# Designing a helical minibinder for a bacterial DUF1971 protein

A loop phenylalanine, just after two prolines, marks the binding site on this bacterial DUF1971 domain-containing protein. All structures and binding effects described here are computed rather than measured.

Target sequence: MERKITGFHLDEHNDWVAELDCYHGQHVRHKPPFTNRPWVVSEEGRASKIGATLNCVRCDALEFPDDLLAYKKTPEFTEETIPKGFQKDHSTKVGTWGLLHVLEGTLIYTVNEPSVRKYEVKQGEQAVIAPCLLHSVEPKGQVRFYVEFYAKGSN

Starting binder, 69 residues: SLMDLMMEYFRPLIPQLSPRDRRRFYRRFRRYRARSRGGGMSEEQYQQMFDELYDYLRRMIRRRRQRQQ

In silico complex, binder last:
């Protein structure tokens, strides 16, 4: 999934990491075997890349970032109360992660990026909703579930 | 190949992984190698693959060190 660069930092090995608006990091090296990023070695070069996009494969893999804080839960829904909008392609805002919690039964979770993938989320299981990810959910018979929203703390 | 070149840079780091994480890393590396066989990849695309694999490898090493504390 394409994400915007919001900043940079050096890791413990002095390799540059691009900070992304999904709260993942991605290494942006300019060292052998590949030296195609001369912009990374200077403060001015890095500043010129703020707001540029990188593909985040950790978002593609639905990897939940470390150190997010829960800030909202939906009501519990059933196959009879699930909003119609949840069953159509929809997405969360930039920087907003979700955990889909199935309490009873089974929910079909469809993600559209990078390719269409379907998951059966069963009782006691969770599924990750990445920011700006087109997705939908559909009951498989009787189900009870809720969504918990997460974002990075301001500290 | 450029994928073989990448492996030479990863090889010194692989012993820092558990046997389970070594298998996970090799499985992911093989998927990237298969993508590269489609042809038409630029050097910038290979650099992106390297950075993605490097990040994955470093994360597994860090998690193992944290479990051992």
């Amino acid at each position: 999934m394409e994400r915007k660069i919001t900043g940079f930092h050096l890791d413990e090995h002095n390799d540059w990491v691009a900070e992304l608006d999904c709260y993942h990091g991605q290494h942006v090296r300019h060292k052998p075997p590949f030296t195609n990023r001369p912009w990374v070695v200077s403060e001015e070069g890095r500043a010129s890349k703020i707001g540029a996009t990188l593909n985040c494969v950790r978002c593609d893999a639905l990897e939940f970032p470390d150190d997010l804080l829960a800030y909202k839960k939906t009501p519990e829904f059933t196959e009879e109360t699930i909003p119609k909008g949840f069953q159509k392609d929809h997405s969360t805002k930039v920087g907003t992660w979700g955990l889909l919690h199935v309490l009873e039964g089974t929910l079909i979770y469809t993600v559209n990026e990078p390719s269409v993938r379907k998951y059966e989320v069963k009782q006691g299981e969770q599924a990750v909703i990445a920011p700006c990810l087109l997705h939908s959910v559909e009951p498989k018979g009787q189900v009870r579930f809720y969504v918990e929203f997460y974002a990075k703390g301001s500290n | 190949s450029l994928m073989d070149l990448m492996m030479e840079y990863f090889r010194p780091l692989i012993p820092q992984l558990s046997p389970r994480d070594r298998r996970r890393f090799y499985r992911r590396f093989r998927r990237y190698r298969a993508r590269s066989r489609g042809g038409g990849m630029s050097e910038e695309q290979y650099q992106q693959m390297f950075d993605e694999l490097y990040d994955y490898l470093r994360r597994m090493i860090r998690r193992r060190r944290q479990r051992q504390q």

The binder's first and third helices meet target Phe34, and the third also runs past target His27, Arg29 and Arg37. Each candidate mutates the template, the best design so far, which changes only where stated. Mutated residues are the binder's, and their contact partners are the target's.

## Candidate 1

Tyr32 grazes Val57, Gln48 hydrogen-bonds to Arg37, and Phe50 packs against Arg29, Pro33 and Phe34. What do Tyr32Met, Gln48Asn and Phe50Tyr do?

The predicted effect is negative. Asn48 adds hydrogen bonds to Gln26 and Asn55, but the binder shifts, Tyr50 loses Arg29, and binder Leu2 leaves Phe34. Weaker packing on that loop may outweigh the new bonds.

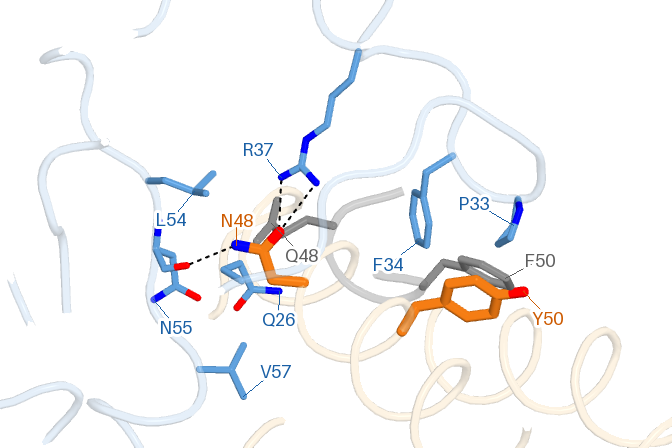
Gln48Asn and Phe50Tyr near target Gln26, Phe34 and Arg37, with old side chains gray, new ones orange and target residues blue. These views use one predicted model apiece and draw its polar contacts as dashes; some don't hold up in repeat predictions, and the text doesn't count them.

## Candidate 2

Arg35 has no stable partner, Gln48 bonds to Arg37, and Glu52 rests on Val57. How do Arg35Leu, Gln48Asn and Glu52Tyr fare?

They are predicted to be beneficial, and this becomes the template. In a shifted pose, Leu35 packs on Asp60, Ala61 and Pro114, while Tyr52 lies against target Arg58 and hydrogen-bonds to Glu63. Asn48 repeats its bonds from candidate 1. Engaging the second helix probably helps, though no mutation is tested alone.

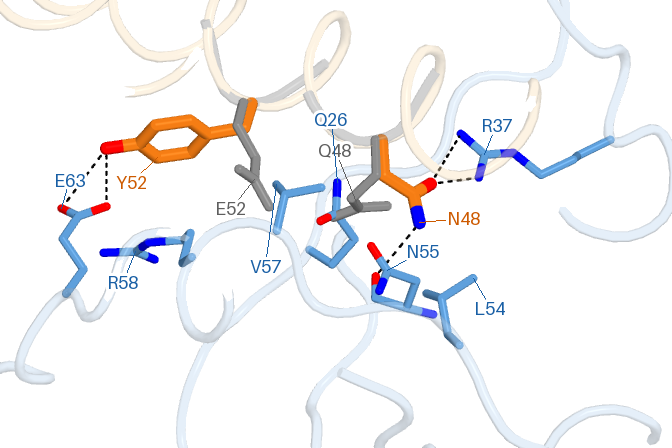
Gln48Asn and Glu52Tyr near target Gln26, Arg58 and Glu63, with the old binder overlaid on the new pose.

## Candidate 3

Arg31 bonds to the backbone of Ala61 and Leu62, Gly38 grazes Ser115, and Tyr32 and Tyr52 both touch target Arg58 and Glu63. What follows from Arg31Ile, Tyr32Leu, Gly38Thr and Tyr52Gln?

The candidate is far inferior by the score. The binder moves, Gln52 turns to Asn55 and Val57, and the other three positions make no lasting contact. The second helix apparently loses its hold.

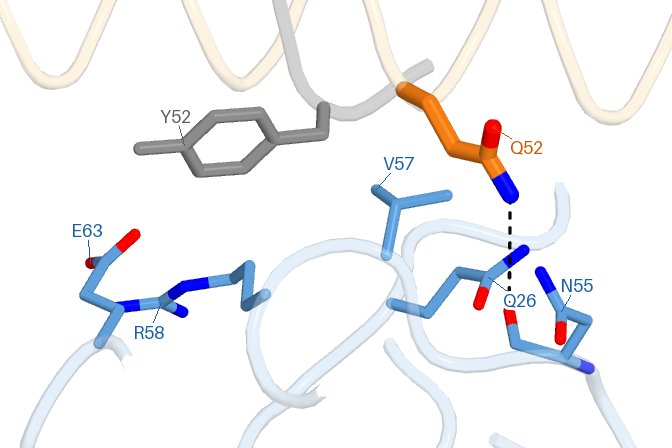
Tyr52Gln among target Asn55, Val57, Arg58 and Glu63.

## Candidate 4

Asn48 bonds to Gln26, Arg37 and Asn55, Tyr54 packs on Arg29, and Asp55 bonds to His27 beside the like-charged Asp11. What about Asn48Gly, Tyr54His and Asp55Arg?

The predicted effect is strongly negative. Arg55 pairs with Asp11 but forfeits the His27 hydrogen bond, Gly48 keeps only its backbone bond, and His54 scarcely reaches Arg29. One salt bridge seems poor compensation, especially as the first helix loses contacts too.

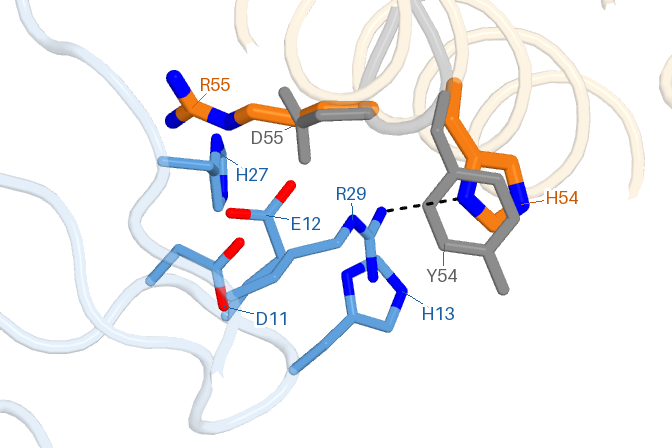
Asp55Arg and Tyr54His near target Asp11, His27 and Arg29.

## Candidate 5

Leu35 covers Asp60, Ala61 and Pro114, Gln45 touches Asn55, and binder Arg58 pairs with Asp15. How do Leu35Lys, Gln45Trp and Arg58Leu compare?

They are predicted to be highly deleterious. Trp45 gains Val57 and Asp60, but Leu58 cannot form the salt bridge, and Lys35 gives up Pro114 and approaches Arg117. Lost packing and charge repulsion may both contribute.

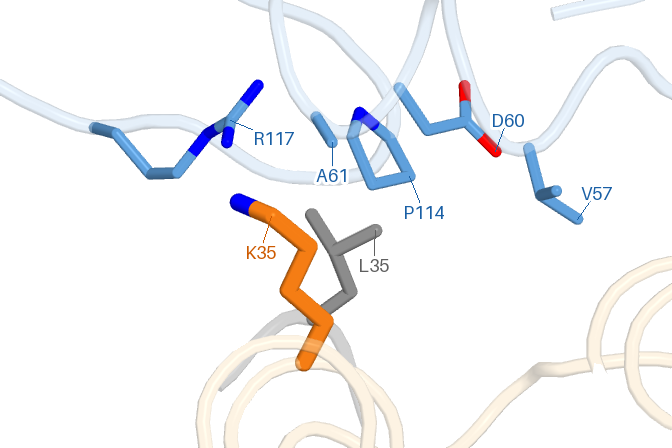
Leu35Lys near target Ala61, Pro114 and Arg117.

## Candidate 6

Arg31, Leu35 and Tyr52 all hold the target stretch from Arg58 to Glu63. What happens with Arg31Ala, Leu35Arg and Tyr52Asn?

By the score, the result is inferior. The pose changes, Ala31 and Arg35 find no steady partner, and Asn52 moves to Gln26 and Val57. Releasing that stretch is the likely cost.

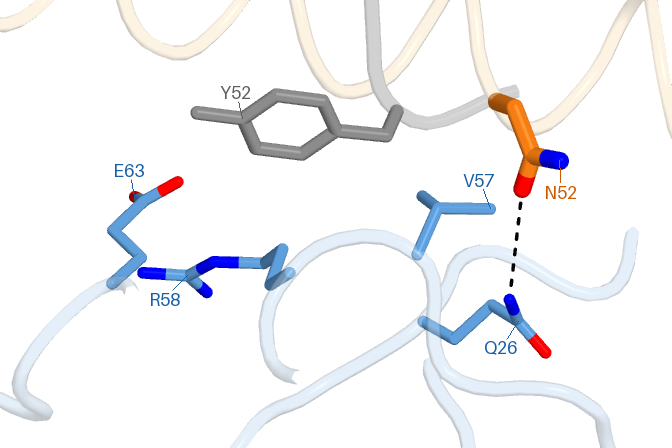
Tyr52Asn among target Gln26, Val57, Arg58 and Glu63.

## Candidate 7

Leu2 touches Phe34, Arg28 pairs with Glu63, Tyr54 packs on Arg29, and binder Arg58 pairs with Asp15. What is the effect of Leu2Trp, Arg28Tyr, Tyr54Trp and Arg58Val?

The set is predicted to be neutral. Trp2 keeps Phe34, Trp54 only brushes Arg29, and both salt bridges vanish. They may be dispensable, or offset by new contacts with target Pro114 and Ser115.

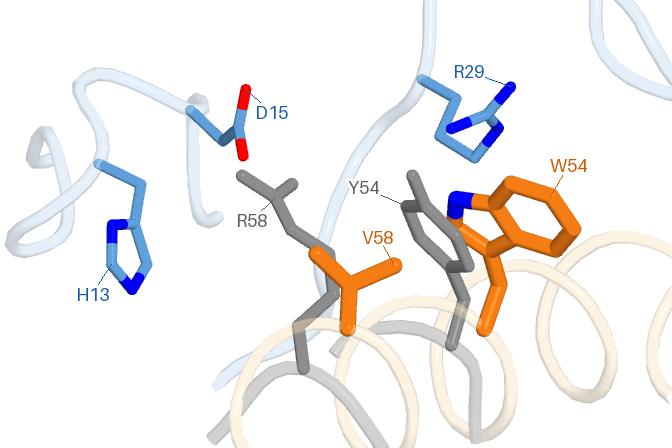
Arg58Val and Tyr54Trp near target His13, Asp15 and Arg29.

## Candidate 8

Tyr32 spans Val57 to Glu63, Gln45 touches Asn55, Asp51 pairs with Arg29 and Arg37, and Arg62 rests on Glu12 and His13. Where do Tyr32Val, Gln45His, Asp51Tyr and Arg62Val lead?

The predicted effect is about nil. Both valines make little or no contact, while His45 bonds to Asn55 and Tyr51 packs on His27, Arg29 and Phe34. Aromatic packing may substitute for the salt bridges.

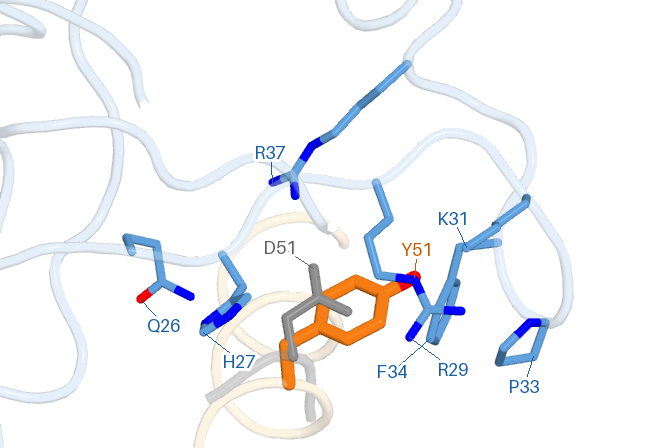
Asp51Tyr among target His27, Arg29, Phe34 and Arg37.

## Candidate 9

Glu44 skims the target, Tyr52 bonds to Glu63, and binder Arg58 pairs with Asp15. What do Glu44Val, Tyr52Lys and Arg58Tyr bring?

The predicted effect is large and negative. The binder shifts, Val44 stays marginal, and Tyr58 keeps only His13. Lys52 pairs with Glu63 but no longer packs on target Arg58, suggesting that charge cannot replace this ring.

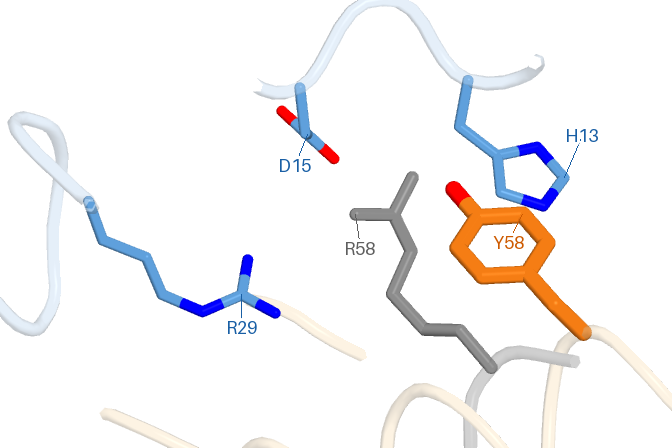
Arg58Tyr near target His13, Asp15 and Arg29.

## Candidate 10

Arg31 bonds to the target backbone, Gly38 and Glu43 make glancing contacts, and Tyr52 bonds to Glu63. How do Arg31Phe, Gly38Arg, Glu43Arg and Tyr52Asp perform?

This candidate is much inferior by the score. Phe31 packs on Asp60, Ala61 and Arg117, Arg38 touches Ser115, and Arg43 remains peripheral. Asp52 pairs with target Arg58 but sits close to Glu63, where repulsion may hurt.

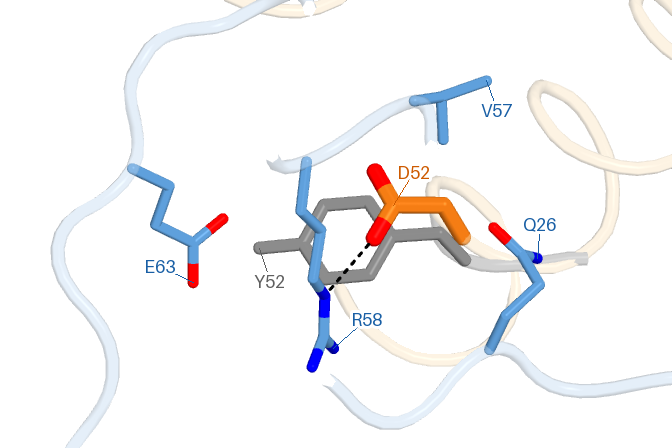
Tyr52Asp near target Val57, Arg58 and Glu63.

## Candidate 11

Tyr32 and Tyr52 both bond to Glu63, Leu35 packs on Asp60, Ala61 and Pro114, and Glu44 barely engages. What comes of Tyr32Trp, Leu35Phe, Glu44Pro and Tyr52Phe?

They are predicted to be strongly deleterious. The new rings still pack, but both Glu63 hydrogen bonds disappear, as do binder Arg31's bonds to the backbone. The lost hydroxyls may matter, and proline may also strain the third helix.

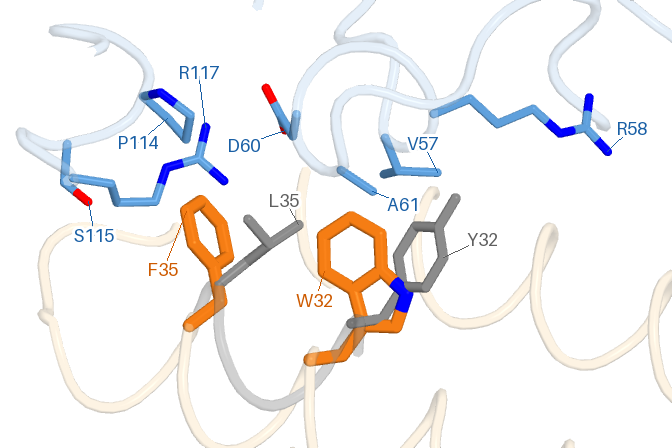
Tyr32Trp and Leu35Phe near target Val57, Asp60, Ala61 and Pro114.

## Candidate 12

Arg31 bonds to the target backbone, Glu43 grazes Phe34, Met49 grazes Val57, and Phe50 packs on Pro33 and Phe34. What results from Arg31Phe, Glu43Met, Met49Ile and Phe50Tyr?

The predicted effect is positive, making this the template. Phe31 packs on Asp60 and Ala61, Met43 on Phe34, and Ile49 on Val57, while Tyr50 keeps both partners. Added nonpolar contact is the probable reason. Phe31 and Tyr50 also appear in inferior candidates, so neither guarantees a gain.

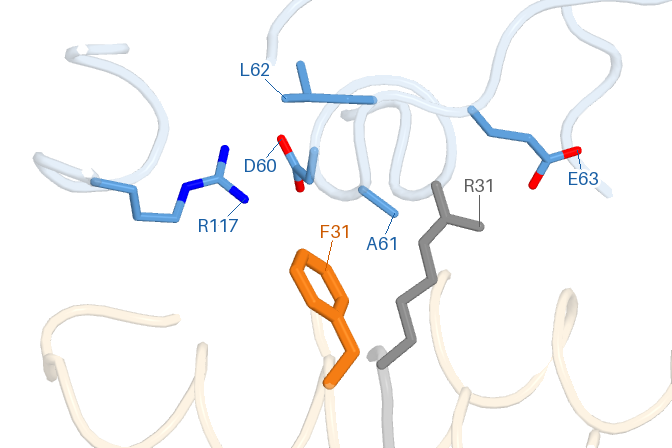
Arg31Phe near target Asp60, Ala61 and Leu62.

## Candidate 13

Leu35 packs on Pro114, Tyr46 on Phe34, and Ile49 on Val57. How do Leu35Asn, Tyr46Arg and Ile49Leu turn out?

A strongly negative effect is predicted. Asn35 trades its packing for a hydrogen bond to Ser115, while Arg46 and Leu49 only skim their partners. Loosening three nonpolar contacts together probably explains it.

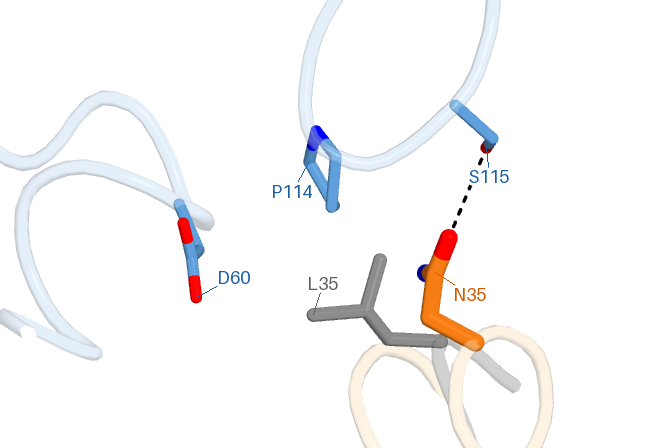
Leu35Asn near target Asp60, Pro114 and Ser115.

## Candidate 14

Leu35 touches Pro114, Gln47 bonds to the backbone of Phe34 and Thr35, Tyr50 packs on Pro33 and Phe34, and Asp55 bonds to His27. What about Leu35Phe, Gln47Asn, Tyr50Leu and Asp55Asn?

The combination is predicted to be deleterious. Phe35 and Leu50 preserve the packing partners, but the shorter Asn47 loses the Phe34 backbone bond and Asn55 no longer bonds to His27. Those two losses may account for the decline.

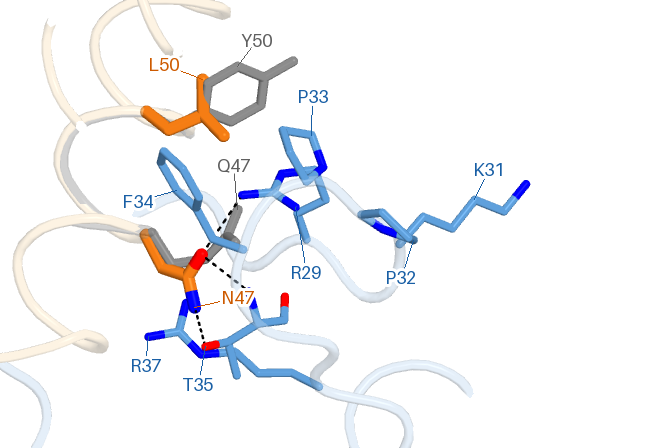
Gln47Asn and Tyr50Leu near target Pro33, Phe34 and Thr35.

## Candidate 15

Phe31 packs on Asp60 and Ala61, Tyr32 bonds to Val57's backbone, Gln45 touches Asn55, and Tyr46 touches Phe34. What do Phe31Ala, Tyr32His, Gln45Met and Tyr46Phe change?

The score rates this candidate inferior. Met45 and Phe46 keep their partners, but Ala31 loses contact and His32 only packs on Val57. The smaller side chains probably cover the target helix less well.

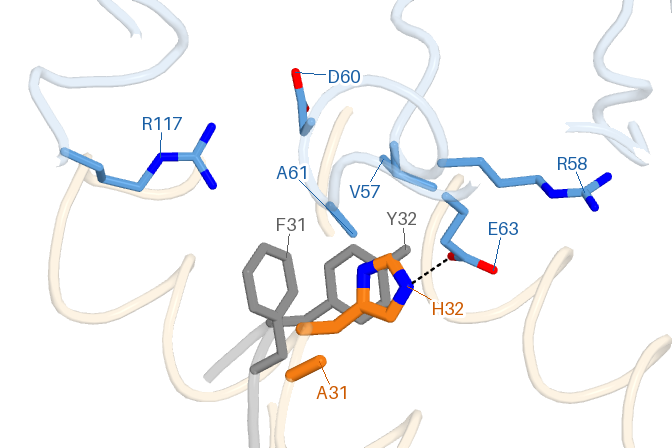
Tyr32His and Phe31Ala near target Val57, Asp60 and Ala61.

## Candidate 16

Met6 touches Phe34, Gln47 bonds to that loop's backbone, and Asn48 bonds to Gln26, Arg37 and Asn55. How do Met6Phe, Gln47Trp and Asn48Phe fare?

Their predicted effect is negative. Trp47 packs on the loop and Phe48 packs widely, but both lose their hydrogen bonds, and Phe6 disengages. Bulk seems a poor substitute for these polar contacts.

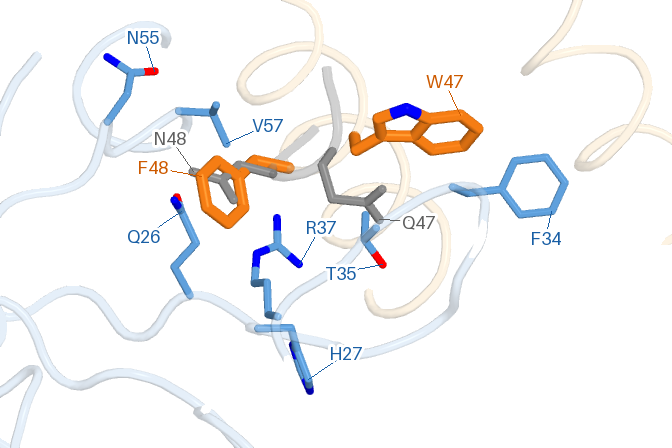
Asn48Phe and Gln47Trp near target Gln26, Phe34, Thr35 and Arg37.

## The resulting design

Candidate 12 is the best overall, far superior to the start by the score, with a confidently predicted interface. It carries Arg31Phe, Arg35Leu, Glu43Met, Gln48Asn, Met49Ile, Phe50Tyr and Glu52Tyr.

Final sequence: SLMDLMMEYFRPLIPQLSPRDRRRFYRRFRFYRALSRGGGMSMEQYQNIYDYLYDYLRRMIRRRRQRQQ

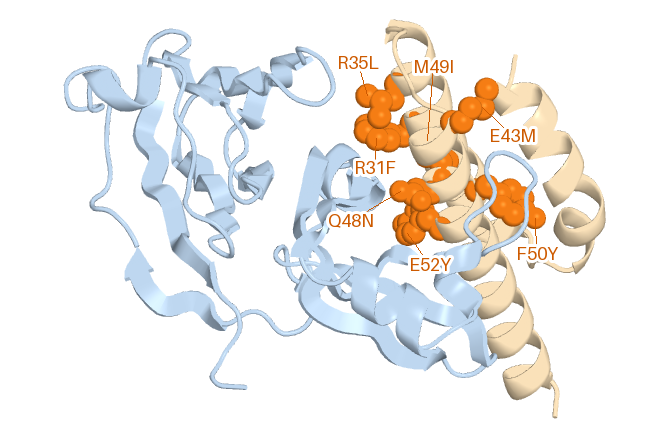
The final complex, with the target pale blue, the binder pale orange, and side chains that differ from the start as orange spheres.

## What the target wants

Mutations come in groups, so preferences at single positions are inferences. The predictions favor nonpolar cover for target Pro33 and Phe34, supplied by binder Leu2, Met6, Tyr9, Met43, Tyr46 and Tyr50. They favor a second packed patch across target Val57, Ala61 and Pro114, supplied by binder Phe31, Tyr32, Leu35 and Ile49.

Between the patches, they favor hydrogen-bonding side chains at binder positions 47, 48 and 55: glutamine, asparagine and aspartate. At binder position 52 they favor tyrosine, which packs on target Arg58 while bonding to Glu63; every candidate replacing it is inferior. Binder Asp51 and Arg58 form salt bridges, but each can be replaced in a neutral combination.

The predictions argue against charged or polar residues at binder position 35, small ones at 31, proline within the third helix, and trading established packing or hydrogen bonds for a lone salt bridge.